User: The target is a DUF3168 domain-containing protein from Lactobacillaceae.

Target sequence: MTSPMNMLLNSIRDSLKTGDIPVKSRLPDATVPEPFIVIGTHFDDDAPSGKNGYEVLTTDLQIDLFYSIDSRTALEETIYSVKAQIKHATPQITRVTSNTITDDSVGRDVYHVIFIVTAII

Starting minibinder: SVRRLLRRILPMLRNQLRKIRRAARKAQSSGGKARANNIYRVRVYSKAFKVIAAESLPRLRRAIRRALQ

Predicted starting complex, target first:
């Protein structure tokens, strides 16, 4: 019923929901104010390596934070907190990295933080 | 190994490309606010794709270098 990937995503969602930042399953329309976190559906090919029995399988997945441009200091505090929440969501997560860009696609500047999460599944 | 790293990187990039293609198709078949929202999604997803690809290339280069030792 629930795939290992969906179990991993649910663990991360559950951990992030203990914080104050709303968690979305898709990028909301431009009227939704930051901050918010997006954890989308992970799409695998029909023949993913995850079907190879008991070989240790490592996967990367993307999580996005959209945050106010008002304070870089507040952003950095939030990145630290969000990384910790992701890292501690399940022991299967081995690495979390982040890259921050400024994005004006909504007609205002926002910080967009892209987390790349590495996990064993 | 290079093969294991590619197995990690490719699904993530493919997922992002799928999101881009879906948003582009919806923009092409929509008008008004729906079109504007899907164009916005294409922009955001494309920027994310560039970041993910740029993050992945140094990792792949290191794995190739180790394999040649």
């Amino acid at each position: 019923m629930t795939s290992p990937m969906n179990m991993l995503l649910n663990s991360i969602r559950d951990s992030l929901k203990t914080g104050d930042i709303p968690v979305k399953s898709r990028l909301p329309d431009a009227t939704v104010p930051e901050p918010f976190i997006v954890i989308g559906t992970h799409f695998d090919d029909d023949a993913p390596s995850g079907k190879n029995g008991y070989e240790v399988l490592t996967t990367d997945l993307q999580i996005d934070l959209f945050y106010s441009i008002d304070s870089r200091t507040a952003l950095e505090e939030t990145i630290y907190s969000v990384k910790a929440q992701i890292k501690h969501a399940t022991p299967q997560i081995t690495r979390v990295t982040s890259n921050t860009i400024t994005d004006d696609s909504v007609g205002r500047d926002v910080y967009h933080v892209i987390f790349i999460v590495t996990a064993i599944i | 190994s290079v093969r294991r790293l590619l197995r990690r990187i490719l699904p993530m990039l493919r997922n992002q490309l799928r999101k881009i293609r879906r948003a582009a198709r919806k923009a092409q078949s929509s008008g008004g606010k729906a079109r504007a929202n899907n164009i916005y999604r294409v922009r955001v997803y494309s920027k994310a794709f560039k970041v993910i690809a740029a993050e992945s290339l140094p990792r792949l280069r290191r794995a190739i270098r180790r394999a040649l030792q």

Expert: Every structure and outcome here comes from computational prediction, not from an assay.

User: What happens on mutating the binder's arginine 14 to lysine and isoleucine 52 to glycine?

Expert: Arg14, in helix 1, grazes target Asp45; Ile52, in helix 2, rests against target Gln62. The pair is predicted to impair binding. Lys14 has no lasting contact and Gly52 hardly reaches the target. Glycine may cost packing and helix stability, though neither mutation is isolated.

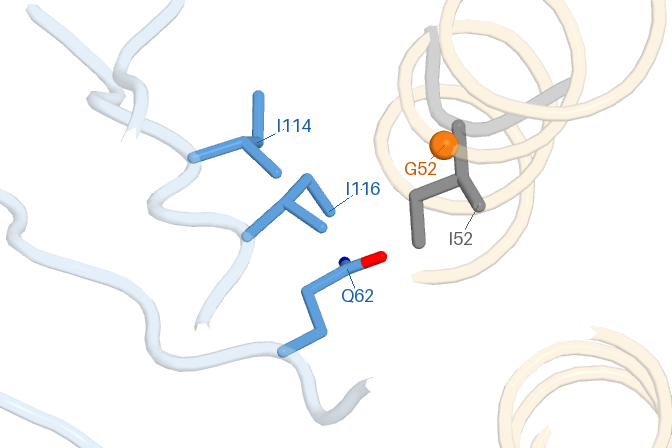
Isoleucine 52 to glycine near target Gln62 and Ile116, with old side chains gray, new ones orange and target residues blue. Throughout, dashed lines are the polar contacts of just the one model drawn; the description keeps to bonds found in a majority of the models.

User: And alanine 48 to isoleucine?

Expert: Ala48, in helix 2, only brushes target Gln62, His112 and Ile114. This mutation is predicted to improve binding, and the candidate becomes the reference. Ile48 packs against those strand residues and Asp64, probably filling space that alanine leaves empty.

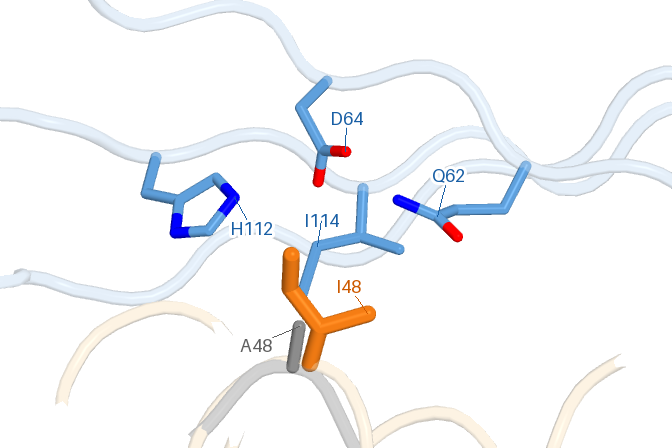
Alanine 48 to isoleucine beside target Gln62, Asp64, His112 and Ile114.

User: What about tyrosine 45 to glutamate with isoleucine 48 to threonine?

Expert: Tyr45 lies against target Leu27, and Ile48 against the strands. Predicted binding is greatly impaired. The binder has no reliable placement, so contacts cannot explain this, but both mutations remove hydrophobic surface.

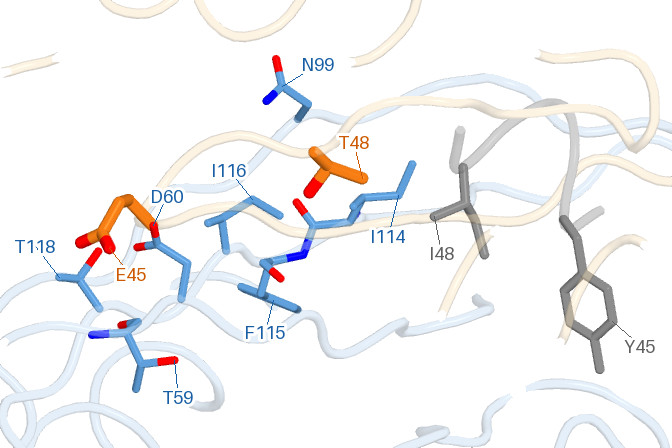
Tyrosine 45 to glutamate and isoleucine 48 to threonine, overlaid on the reference pose, with target Ile114 and Ile116.

User: Arginine 4 to glycine, asparagine 15 to histidine and glutamine 16 to tyrosine?

Expert: In helix 1, Arg4 has no stable partner, Asn15 skims target His42, and Gln16 hydrogen-bonds to target Gln62. Together they are predicted to impair binding severely. His15 bonds to target Thr41 and Tyr16 still bonds to Gln62, but binder Arg18 and Ile52 lose contacts. Tyrosine's bulk may shift the helices.

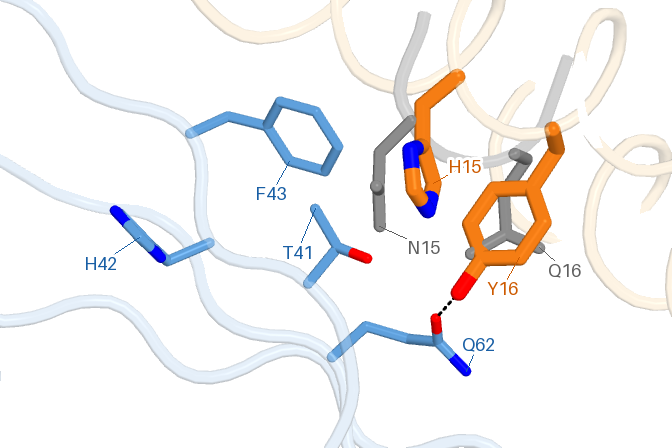
Asparagine 15 to histidine and glutamine 16 to tyrosine near target Thr41, Phe43 and Gln62.

User: What does asparagine 15 to histidine do alone?

Expert: Asn15 sits at the edge of target His42, and predicted binding is essentially unchanged. His15 touches it just as lightly, suggesting the previous loss involves the other mutations.

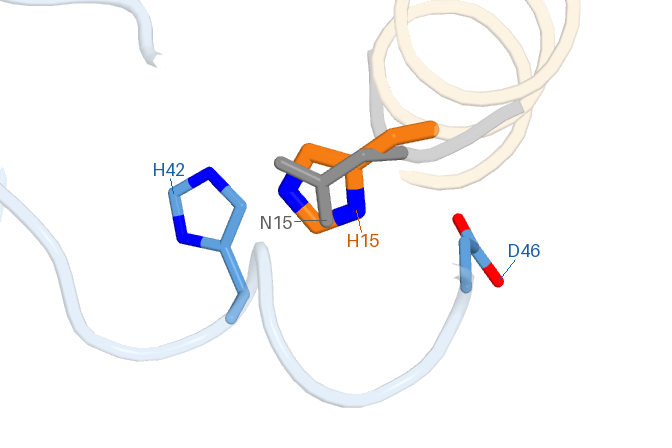
Asparagine 15 to histidine near target His42 and Asp46.

User: How about lysine 47 to arginine?

Expert: Lys47, in helix 2, packs against target Ile101, forms salt bridges with Asp103 and Asp104, and hydrogen-bonds to Ser105. Arginine is predicted to impair binding sharply. Only the Ile101 packing survives, so the broader guanidinium group apparently fits this acidic patch poorly despite its positive charge.

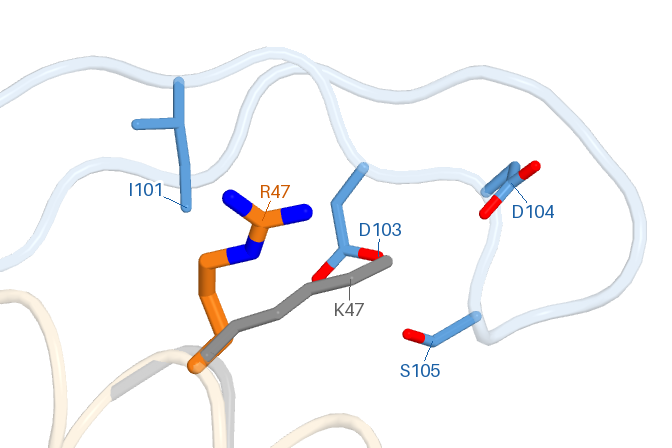
Lysine 47 to arginine beside target Ile101, Asp103, Asp104 and Ser105.

User: Arginine 8 to asparagine, arginine 18 to isoleucine and tyrosine 45 to tryptophan?

Expert: Arg8 and Arg18 form salt bridges with target Asp60 and Asp46 respectively; Tyr45 meets target Leu27. Modelled binding holds level. Both bridges disappear and Trp45 only grazes Leu27, but Asn8 hydrogen-bonds to target Thr58 and Asp60, which may compensate.

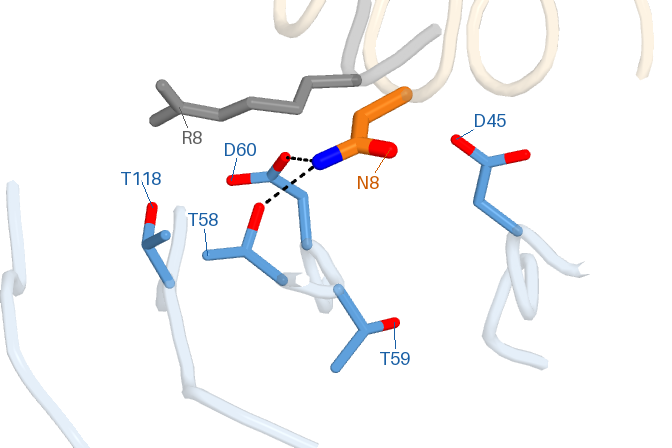
Arginine 8 to asparagine near target Thr58 and Asp60.

User: What about glutamine 16 to asparagine with isoleucine 48 to alanine?

Expert: Both residues contact target Gln62, with Ile48 also covering its neighbours. This candidate is predicted to impair binding. Asn16 keeps the hydrogen bond while Ala48 gives up the packing, the likelier cause given the earlier single mutation.

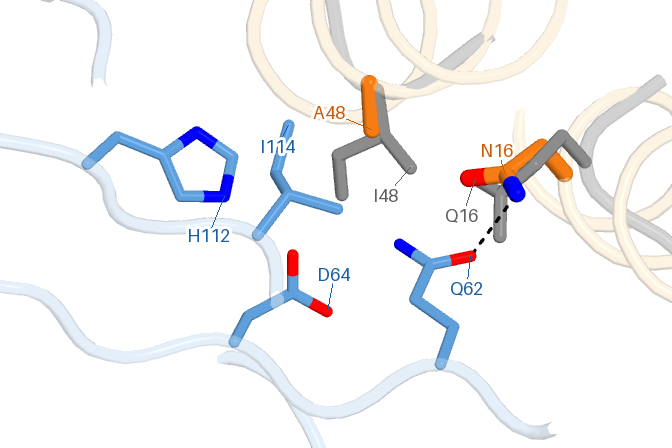
Glutamine 16 to asparagine and isoleucine 48 to alanine near target Gln62, Asp64 and His112.

User: And asparagine 37 to aspartate?

Expert: Asn37, in helix 2, touches target Asp29 and bonds to the backbone of Ala30. The prediction is impaired binding. Asp37 scarcely reaches either, plausibly because its side chain cannot donate a hydrogen bond and repels Asp29.

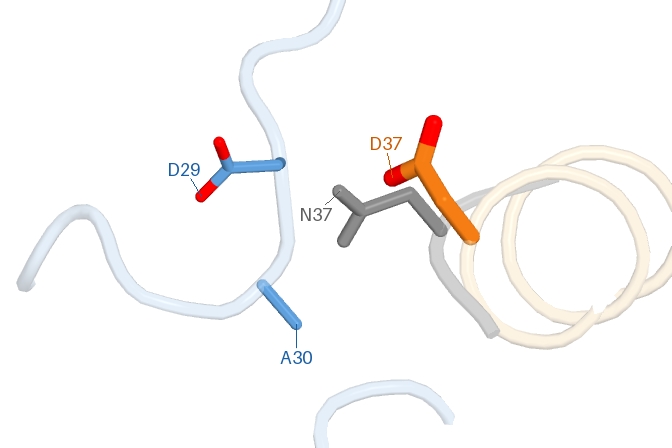
Asparagine 37 to aspartate beside target Asp29 and Ala30.

User: Asparagine 15 to aspartate?

Expert: Asn15 lightly touches target His42. Predicted binding stays about the same. Asp15 packs more closely against His42, but this seemingly peripheral contact adds little.

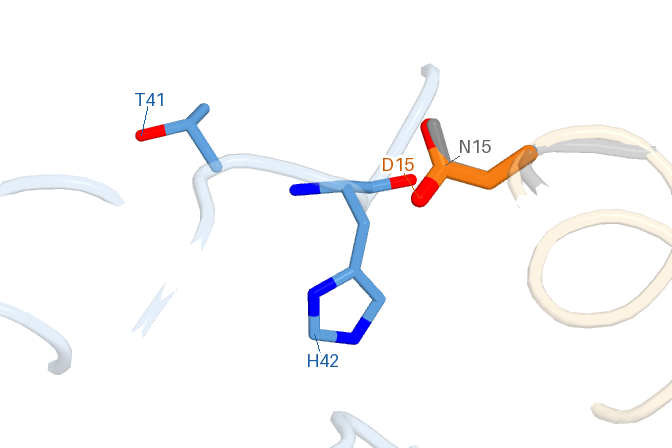
Asparagine 15 to aspartate near target Thr41 and His42.

User: What of lysine 33 to isoleucine, tyrosine 40 to arginine and arginine 43 to leucine?

Expert: In helix 2, Lys33 lacks a partner, Tyr40 nestles among target loop residues Leu27, Ala30, Ser105 and Val106, and Arg43 engages target Asp104 and Ser105. The combination is predicted to impair binding greatly. Ile33 and Leu43 make no lasting contact, Arg40 leaves Leu27, and binder Lys47 loses its Ser105 bond. A loosened hold on both loops is the likely cause.

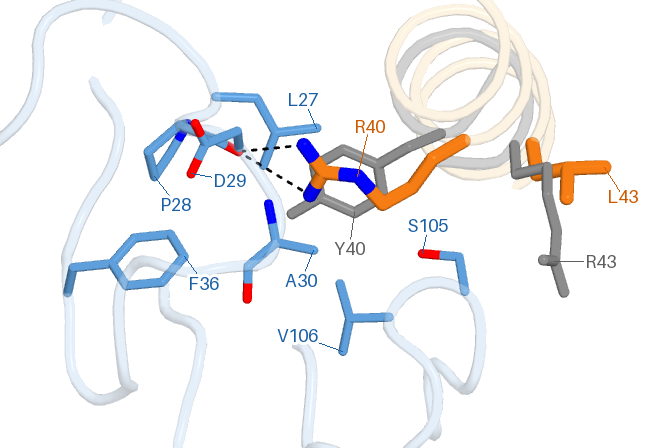
Tyrosine 40 to arginine and arginine 43 to leucine near target Leu27, Ala30, Ser105 and Val106.

User: Arginine 7 to lysine with lysine 47 to methionine?

Expert: Arg7 grazes target Leu57, while Lys47 pairs with target Asp103 and Asp104. Computed binding is heavily impaired. Lys7 remains marginal; Met47 preserves the packing but none of the polar bonds, suggesting that charge matters here as well as shape.

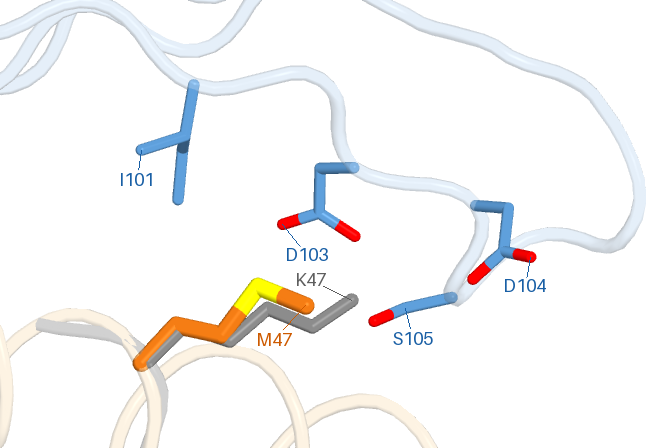
Lysine 47 to methionine beside target Ile101, Asp103 and Asp104.

User: Tyrosine 40 to arginine, isoleucine 48 to alanine and glutamate 55 to aspartate?

Expert: Tyr40 spans the target's loops, Ile48 covers its strands, and binder Glu55 hydrogen-bonds to target Asn99. These are predicted to impair binding markedly. Arg40 retains loop contacts, but position 48 loses its packing, Asp55 misses Asn99, and binder Lys47 releases target Asp103 and Ser105. The losses probably accumulate.

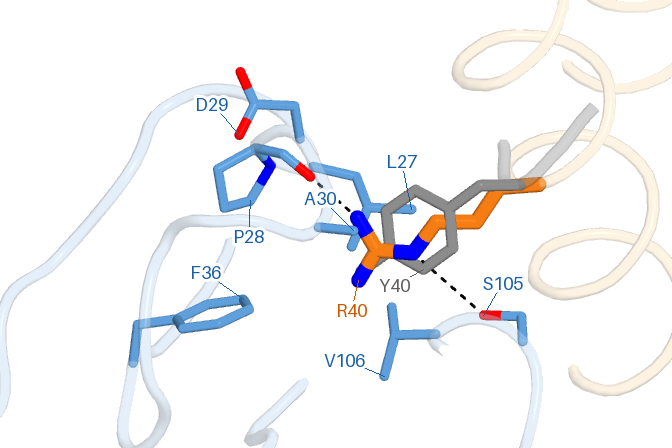
Tyrosine 40 to arginine near target Leu27, Pro28, Ser105 and Val106.

User: How about arginine 7 to valine, arginine 18 to histidine and isoleucine 48 to phenylalanine?

Expert: Arg7 skims target Leu57, Arg18 pairs with target Asp46, and Ile48 sits against the strands. Predicted binding is severely impaired, leaving no trustworthy arrangement to inspect. Phenylalanine may be too large for the site, but that is conjecture.

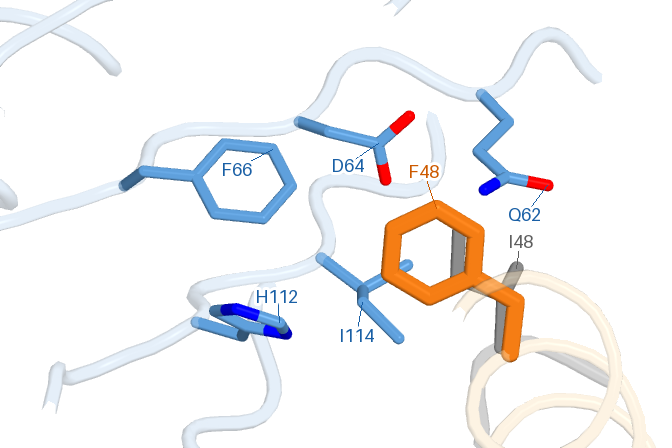
Isoleucine 48 to phenylalanine with target Gln62, Phe66, His112 and Ile114.

User: Arginine 8 to lysine with valine 44 to leucine?

Expert: Arg8 contacts target Thr58 and Asp60; Val44, in helix 2, tucks against target Leu27 and Phe66. Though conservative, the pair is predicted to impair binding drastically. Placement becomes uncertain, so contacts offer no explanation. Since position 8 accepts asparagine in another candidate, crowding by leucine seems likelier.

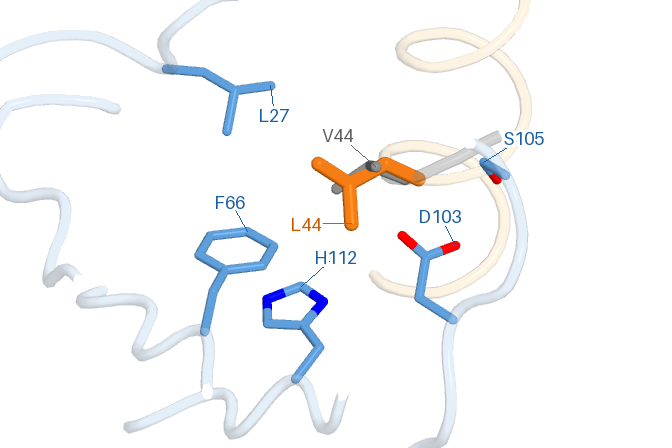
Valine 44 to leucine with target Leu27 and Phe66.

User: What about arginine 4 to glycine with proline 58 to arginine?

Expert: Neither residue contacts the target consistently. This candidate is predicted to improve binding and becomes the reference. Gly4 stays unengaged, Arg58 brushes target Asn99, and binder Arg59 gains a hydrogen bond to target Thr97, though some other contacts lapse. Removing proline may regularize helix 2, but the effects are not separated.

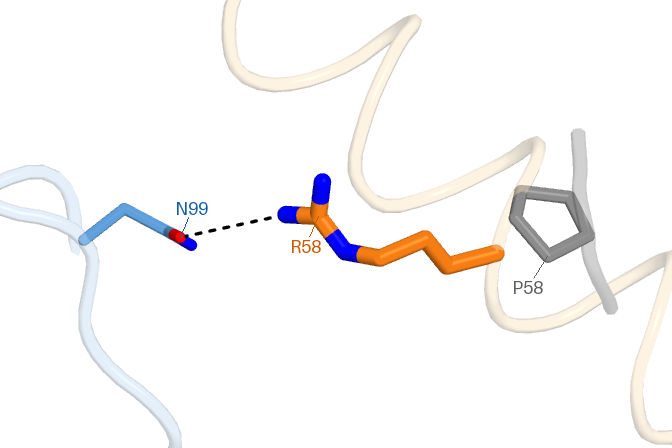
Proline 58 to arginine near target Asn99.

User: Proline 11 to leucine, asparagine 15 to histidine and serine 56 to glycine?

Expert: Pro11 grazes target Asp46, Asn15 now rests on target Phe43, and Ser56 has no regular partner. Predicted binding improves, making this the reference. Leu11 and His15 only skim Asp46, and Gly56 stays unengaged. Binder Arg18 regains its Asp46 salt bridge, while Arg59 loses one with target Asp60. Replacing proline may steady helix 1, although no mutation can be credited individually.

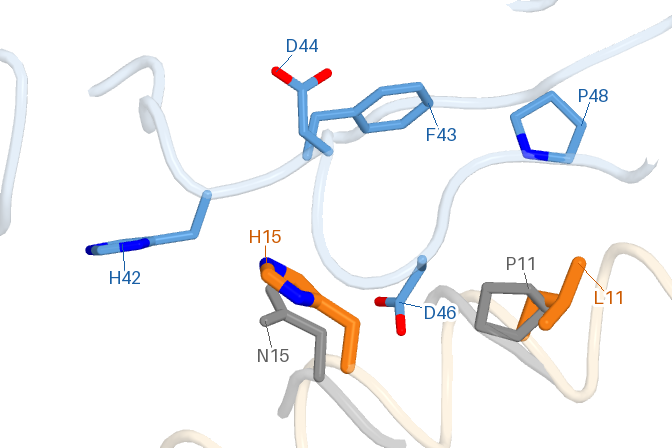
Proline 11 to leucine and asparagine 15 to histidine near target Phe43 and Asp46.

User: And arginine 14 to histidine?

Expert: Arg14 just reaches target Asp46. Binding is predicted to stay similar, so the reference stands. His14 has no persistent contact, suggesting this position contributes little.

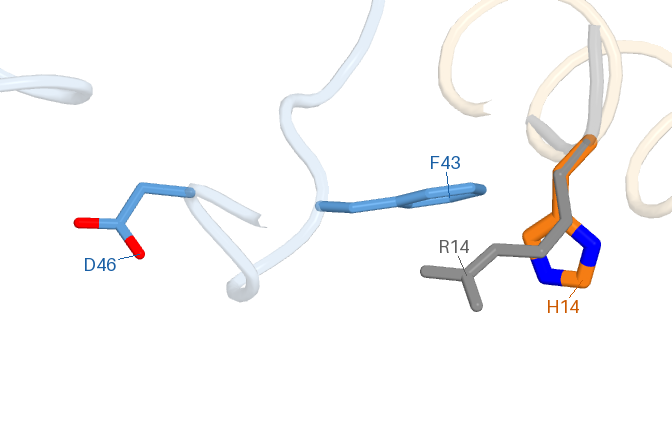
Arginine 14 to histidine near target Phe43 and Asp46.

User: Which design is best overall?

Expert: It combines arginine 4 to glycine, proline 11 to leucine, asparagine 15 to histidine, alanine 48 to isoleucine, serine 56 to glycine and proline 58 to arginine. It is predicted to bind far better than the start, with a confidently modelled interface.

Final sequence: SVRGLLRRILLMLRHQLRKIRRAARKAQSSGGKARANNIYRVRVYSKIFKVIAAEGLRRLRRAIRRALQ

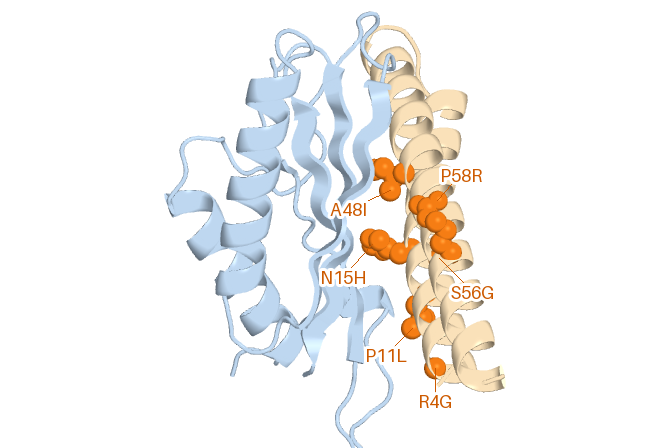
The final complex, with the target pale blue, the binder pale orange and mutated side chains as orange spheres.

User: What does this target want from a binder?

Expert: The predictions favor an interface carried mainly by helix 2. The clearest preferences are lysine at 47, facing target Asp103 and Asp104, hydrophobic isoleucine at 48, against the strands, and a neutral hydrogen-bond donor at 37. Combined mutations suggest keeping aromatic Tyr40, positive Arg43 and compact Val44 against the target's loops.

On helix 1, they favor hydrogen-bond donors at 8 and 16, facing target Asp60 and Gln62, while 14 and 15 are tolerant. They argue against arginine at 47, alanine at 48 and aspartate at 37 and, less directly, against an uncharged residue at 47, extra bulk at 16, 44 or 48, and prolines within either helix.